# Antibody mutations at the interface with UniProt Q10081

The target, UniProt Q10081: MSNLEFVYKYFNSLDVKELYDIYLLRTNVFVVEQKCAYPEVDEIDLKCGHLMLRNANGKLVAYARLIPEQQQTVRIGRVVVDPDERKNGYGRKLMLQALETSKQEFSSSKTFVLSSQEYAQPLYRSVGFKKCSDAYLEDGIPHVEMRLEL

The starting Fv, with heavy (HC) and light (LC) chains each numbered sequentially: VH: QVQLVQSGAEVKKPGSSVKVSCKASGYTFTSYWMHWVRQAPGQGLEWIGEIDPSDSSTDYNQKFKGRATITADKSTSTAYMELSSLRSEDTAVYYCAREGWEAYETPFDYWGQGTLVTVSS VL: QIQLTQSPSSLSASVGDRVTITCSASQYIFHMYWYQQKPGKAPKAWIYGASELESGVPSRFSGSGSGTDYTLTISSLQPEDFATYYCQQYTSYPLTFGGGTKVEIK

A model of the two together, with the target as the first chain:
Amino acid sequence: MSNLEFVYKYFNSLDVKELYDIYLLRTNVFVVEQKCAYPEVDEIDLKCGHLMLRNANGKLVAYARLIPEQQQTVRIGRVVVDPDERKNGYGRKLMLQALETSKQEFSSSKTFVLSSQEYAQPLYRSVGFKKCSDAYLEDGIPHVEMRLEL
Amino acid sequence: QVQLVQSGAEVKKPGSSVKVSCKASGYTFTSYWMHWVRQAPGQGLEWIGEIDPSDSSTDYNQKFKGRATITADKSTSTAYMELSSLRSEDTAVYYCAREGWEAYETPFDYWGQGTLVTVSS
Amino acid sequence: QIQLTQSPSSLSASVGDRVTITCSASQYIFHMYWYQQKPGKAPKAWIYGASELESGVPSRFSGSGSGTDYTLTISSLQPEDFATYYCQQYTSYPLTFGGGTKVEIK
Repeated sequence: MSNLEFVYKYFNSLDVKELYDIYLLRTNVFVVEQKCAYPEVDEIDLKCGHLMLRNANGKLVAYARLIPEQQQTVRIGRVVVDPDERKNGYGRKLMLQALETSKQEFSSSKTFVLSSQEYAQPLYRSVGFKKCSDAYLEDGIPHVEMRLEL
Repeated sequence: QVQLVQSGAEVKKPGSSVKVSCKASGYTFTSYWMHWVRQAPGQGLEWIGEIDPSDSSTDYNQKFKGRATITADKSTSTAYMELSSLRSEDTAVYYCAREGWEAYETPFDYWGQGTLVTVSS
Repeated sequence: QIQLTQSPSSLSASVGDRVTITCSASQYIFHMYWYQQKPGKAPKAWIYGASELESGVPSRFSGSGSGTDYTLTISSLQPEDFATYYCQQYTSYPLTFGGGTKVEIK
């Protein structure tokens, strides 16, 4: 898709339609598809950057949030691709952009972390993340911590 | 037109070593993990280990740790698997397989043609 | 390590038959993957995420299941479907495969 657009905004710069689109995508995948019965919206959303990928029709096709943490670390969370838009390479494109945007927005960042479900590990490995923990439960679903060092 | 082309069949004596090659083409070699899987005659598939060609980091099935060595050469886009202290039980077809990165896709999306290694006295 | 048990280990069927293959895991797994292998050839990616067909896989194939119990079904067996089918897990290292189910012409 030659007409893809990335949009990055800190929470206070989101308009109401962007916020609606983000929460629609996140809840449809994490709550409805994955049946995670925990609060999807949390206070971290108020304090982080929001990275959006839109197609030529303006549809939000992928999303991640970028959370600055201590020790020159950025956490990438809520990584999601619209189920109808899978198999287009958008997950990898999103992750590459998340790393680039993090370097620009948090210029001292040296470490990137995320909590990965099983099926998403190959995606994160393809952009340089390595597993750094045993499996643990997050909302009843097995996850592993993954890390990328610059 | 992803291709993984492996080295030819080998006949080895017990106690020796074998090194199988897997030359990749049609994609960026360092962007995809490579795996090694073997299949004994008339039997199923057994995972040996994996390598990230970008930095040569590896992981092995514990069954083969100490005997298997997986390496990669970025300049030739070639992965290698060396198995030492060969036994008759190591007679198998050895495959390289690429790990794809689309979420929800089959982990091993492209396979080499296989290399028969026969261990006999 | 997670053991995958396929049933049956082999079966004979006629063209047009409905064929069902099962794969049971010794522990909970998140996703089951399936490969088709023809004699003398490498395995081919076939079904991912338990139920999704790889590109080019005929719609007569289907997959289902969750947790520990998974199936692959061929609704109307065709001559090109005679092969061995393997299930695979990616939940825990070491990565493991099922023992295979050989589908033969009756």

All structures and effects on binding described here come from computation, not from experiment.

## 1. HC p.Ser31Tyr + LC p.Tyr90His

This double mutant ranks far worse than the starting parent. In the parent, HC Ser31 in CDR-H1 only grazes target Arg92 and Ser126, while LC Tyr90 in CDR-L3 rests against target Glu118. The mutant cannot be placed reliably, so we cannot tell whether added bulk or altered packing is responsible.

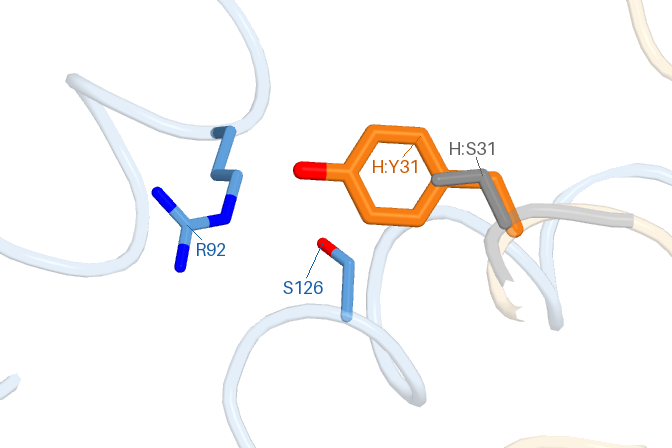
HC p.Ser31Tyr near target Arg92 and Ser126, with the parent overlaid on the new pose (old side chain gray, new orange, target blue). Only one of the repeated predictions is pictured each time, with dashes for its possible hydrogen bonds; the text goes by what most predictions agree on, which may be fewer bonds.

## 2. HC p.Trp101Tyr + HC p.Ala103Phe

Predicted affinity increases, and this CDR-H3 pair becomes the parent. HC Tyr101 keeps the tryptophan's contacts with target Arg92, Pro122 and Ser126 but gives up Leu123. Where alanine touched target Tyr119, HC Phe103 reaches Val79, Val81, Ala120 and Leu123.

Covering that hydrophobic patch plausibly helps, although neither mutation is tested alone. The pose also shifts, giving LC Tyr90 a main-chain hydrogen bond with target Tyr119.

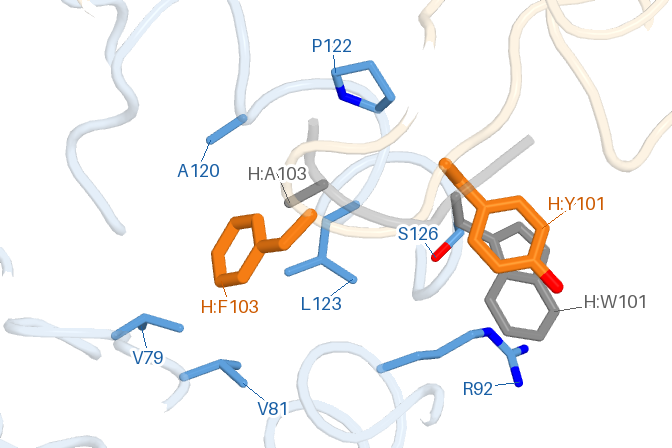
HC p.Trp101Tyr + HC p.Ala103Phe among target Val79, Val81, Arg92, Pro122 and Leu123.

## 3. LC p.Tyr48Glu

Predicted binding is essentially unchanged, so the parent stays. This framework tyrosine lies against target Lys87, whereas glutamate finds no lasting partner despite its complementary charge. Contacts gained and lost elsewhere as the Fv moves may offset one another.

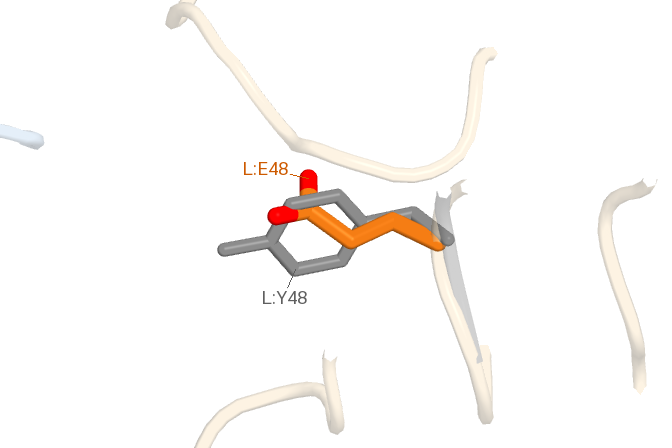
LC p.Tyr48Glu, with the parent overlaid on the new pose and no target residue near enough to draw.

## 4. HC p.Glu50Asn + HC p.Tyr101Trp

Together these mutations are expected to hurt badly, and no dependable pose emerges. The first removes the CDR-H2 charge that pairs with target Arg125. The second restores tryptophan beside target Arg92, Pro122 and Ser126. Since the starting design accommodates tryptophan, the salt bridge is the likelier suspect, but crowding with HC Phe103 cannot be excluded.

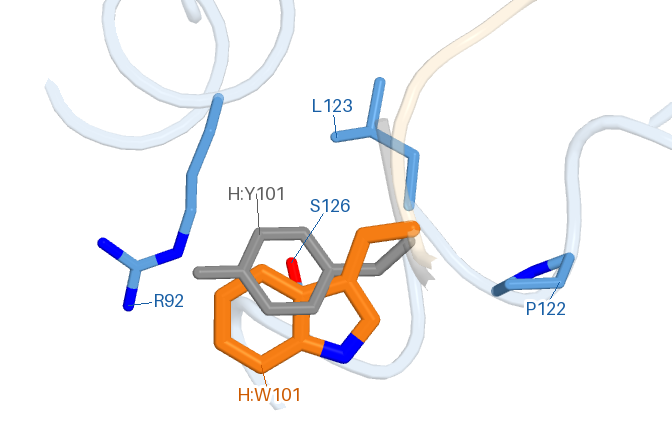
HC p.Tyr101Trp beside target Arg92, Pro122, Leu123 and Ser126.

## 5. HC p.Tyr104Trp

Predicted affinity decreases sharply. The parent's CDR-H3 tyrosine sits against target Arg86 and Tyr119 and hydrogen-bonds to the latter. Tryptophan is larger and lacks the hydroxyl, so it may suit neither the space nor the polar contact, though the mutant's placement is too uncertain to confirm this.

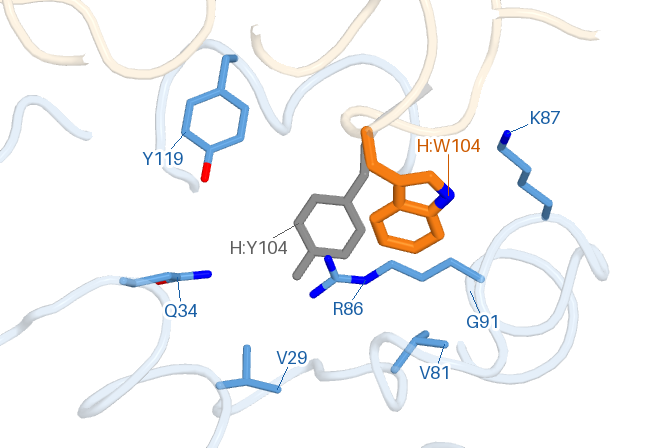
HC p.Tyr104Trp with target Val81, Arg86 and Tyr119 among its neighbors.

## 6. LC p.Tyr48Lys

Lysine here ranks far worse than the parent and yields no trustworthy model. It puts a positive charge where the tyrosine meets target Lys87. Glutamate is tolerated at this position, so repulsion is a more plausible explanation than loss of the ring.

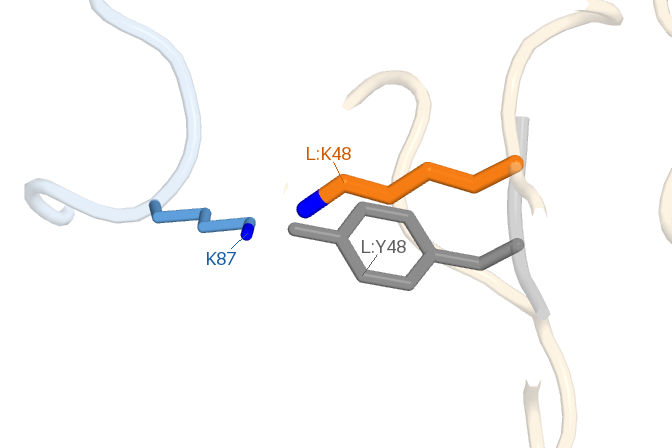
LC p.Tyr48Lys next to target Lys87.

## 7. HC p.Phe103Val

This mutation is predicted to impair binding severely, leaving the pose unresolved. Valine probably cannot span target Val79, Val81, Ala120 and Leu123 as phenylalanine does. The starting design docks with an even smaller alanine, but it also has HC Trp101 on target Leu123, so the need for a large residue may depend on that neighbor.

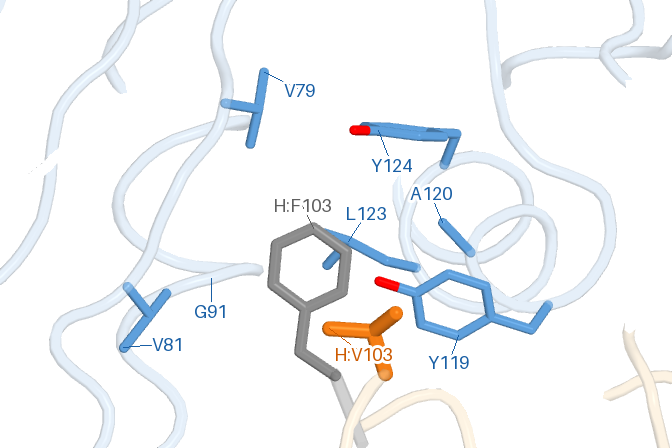
HC p.Phe103Val facing target Val79, Val81, Ala120 and Leu123.

## 8. HC p.Glu105Ser

Predicted affinity increases greatly, and the mutation is carried forward. Both glutamate and serine at this CDR-H3 position merely brush target Lys87, so local contacts do not explain the gain.

The smaller side chain may let the Fv settle differently. In the shifted pose, HC Ser31 hydrogen-bonds to target Arg92, and HC Trp33 bonds to the backbone of target Arg125 and touches Lys130.

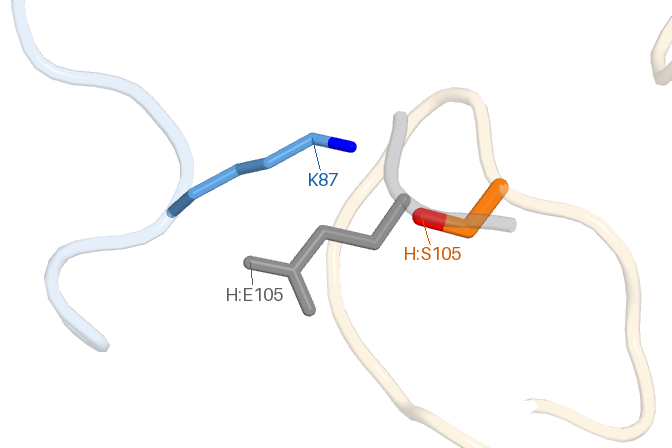
HC p.Glu105Ser near target Lys87.

## 9. LC p.His31Lys

The mutant ranks worse and is set aside. Histidine in CDR-L1 contacts target Glu118, while lysine forms a salt bridge with target Glu33. HC Asp59 also pairs with target Lys131, but the contacts just gained by HC Ser31 and Trp33 disappear. The new ion pairs apparently do not repay those losses.

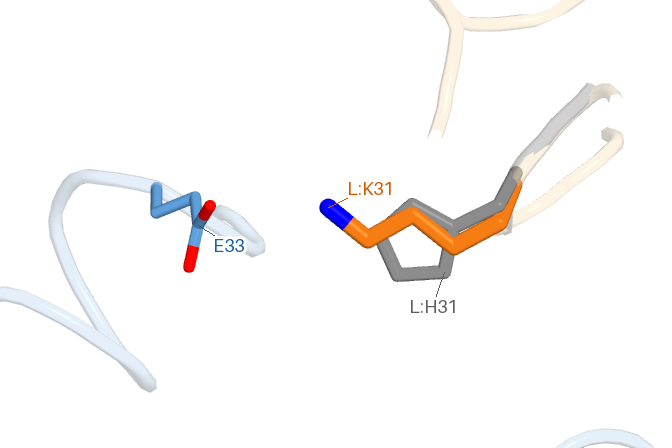
LC p.His31Lys and target Glu33, with the parent superposed on the new pose.

## 10. LC p.Phe30Ile

Isoleucine is expected to hurt binding. The parent's CDR-L1 phenylalanine lies on target Ala135 and Pro142, whereas isoleucine meets Gln34, Gln117, Tyr119 and Ile141 in a shifted pose. The same HC Ser31 and Trp33 contacts are lost, which may outweigh the new packing.

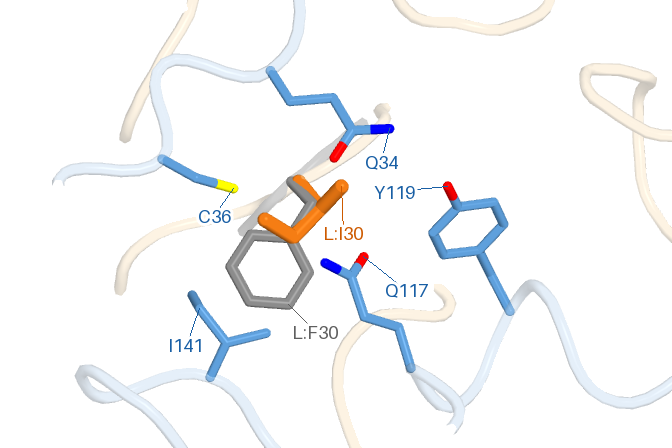
LC p.Phe30Ile among target Gln34, Gln117, Tyr119 and Ile141, with the parent superposed.

## 11. LC p.Phe30Val

Predicted affinity decreases with valine too. It exchanges target Ala135 and Pro142 for Gln34 and Ile141, and the HC contacts rearrange as the pose moves. Both valine and isoleucine branch at the beta carbon, a shape that may sit poorly in this loop.

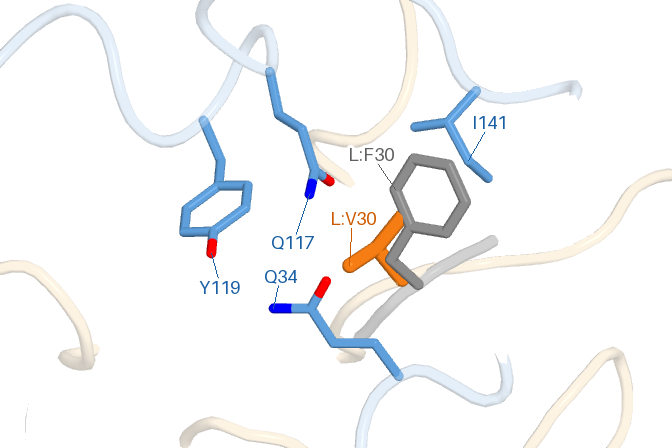
LC p.Phe30Val near target Gln34 and Ile141, with the parent superposed.

## 12. LC p.His31Tyr

This mutation is predicted to improve binding and joins the parent. In place of histidine's contact with target Glu118, tyrosine hydrogen-bonds to target Glu33 and Gln34 and packs against both, as well as Tyr119. A ring with a polar tip seems to suit this mixed surface better than lysine's flexible, charged chain.

HC Ser31 and Trp33 again lose contacts, but the shift brings HC Phe103 onto target Gly91 and lets HC Tyr104 bond to the backbone of target Val81.

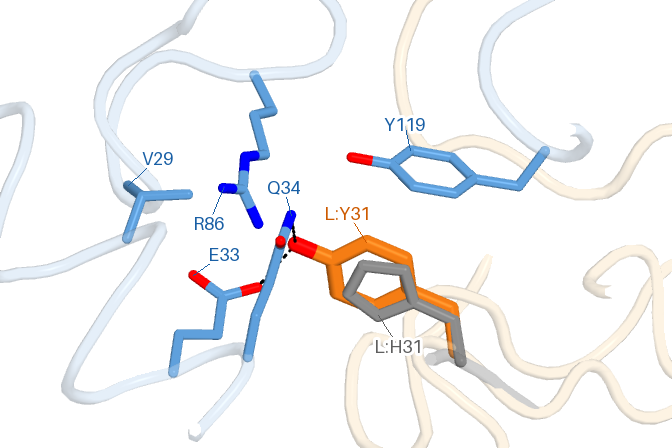
LC p.His31Tyr with target Glu33, Gln34 and Tyr119, the parent overlaid on the new pose.

## 13. HC p.Asp52Trp

The mutant ranks far worse than its parent. Aspartate in CDR-H2 forms a salt bridge with target Lys130, while tryptophan leans on target Ser126. The Fv moves, and CDR-H3 loses its new contacts with target Gly91 and Val81. Both the missing charge and the added bulk probably contribute.

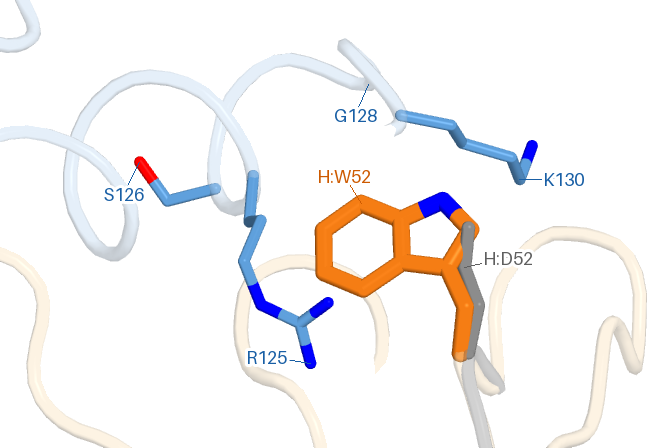
HC p.Asp52Trp near target Arg125, Ser126 and Lys130, with the parent superposed.

## 14. HC p.His35Gln + LC p.Phe30Gln

The pair is expected to help and is kept. HC residue 35, in CDR-H1, scarcely reaches target Arg125 in either form. In this parent, LC Phe30 contacts target Gln34, Cys36, Gln117, Tyr119 and Ile141. Glutamine releases Cys36 and Ile141, keeps the rest and adds a hydrogen bond to Gln117, while LC Tyr28 picks up target Gln34 and Ile141. The visible changes lie in the LC, but the two mutations' contributions cannot be separated.

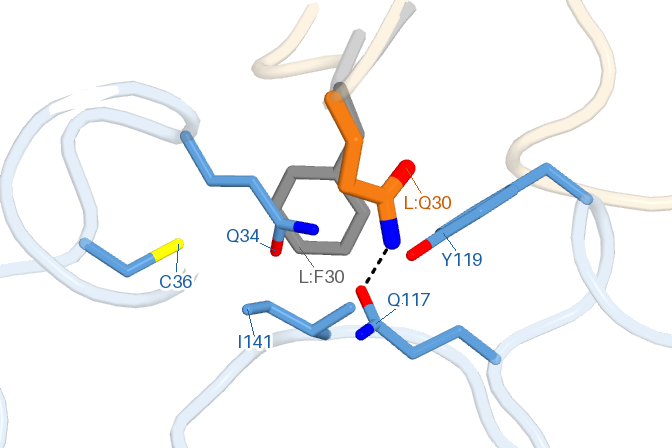
LC p.Phe30Gln among target Gln34, Cys36, Gln117, Tyr119 and Ile141.

## The best design and what the predictions favor

Mutant 14 is the best overall, ranking far better than the start with a confidently modelled interface. It carries HC p.His35Gln + p.Trp101Tyr + p.Ala103Phe + p.Glu105Ser and LC p.Phe30Gln + p.His31Tyr.

Its sequence: VH: QVQLVQSGAEVKKPGSSVKVSCKASGYTFTSYWMQWVRQAPGQGLEWIGEIDPSDSSTDYNQKFKGRATITADKSTSTAYMELSSLRSEDTAVYYCAREGYEFYSTPFDYWGQGTLVTVSS VL: QIQLTQSPSSLSASVGDRVTITCSASQYIQYMYWYQQKPGKAPKAWIYGASELESGVPSRFSGSGSGTDYTLTISSLQPEDFATYYCQQYTSYPLTFGGGTKVEIK

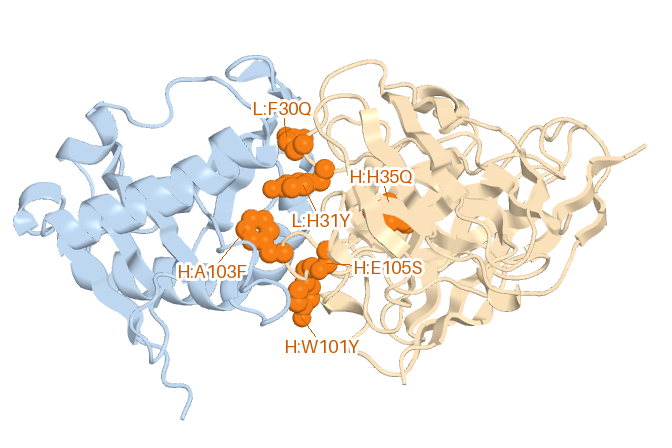
The final complex, with the target pale blue, the Fv pale orange and side chains that differ from the start as orange spheres.

The predictions favor an aromatic CDR-H3: HC Phe103 on the target's Val79, Val81 and Leu123 patch, flanked by HC Tyr101 and Tyr104, with a small serine at HC 105. Acidic residues meet the target's basic ones, with HC Glu50 and Glu99 on Arg125, HC Asp52 and Asp55 on Lys130, and HC Asp59 on Lys131.

In the LC, they favor side chains that both pack and hydrogen-bond. LC Tyr31 serves target Glu33 and Gln34, LC Gln30 (tested only with HC Gln35) serves target Gln117, and LC Tyr90 and Tyr93 serve target Glu118 and Arg125.

They disfavor tryptophan at HC 52 or 104, valine at HC 103, lysine at LC 31 or 48, and isoleucine or valine at LC 30.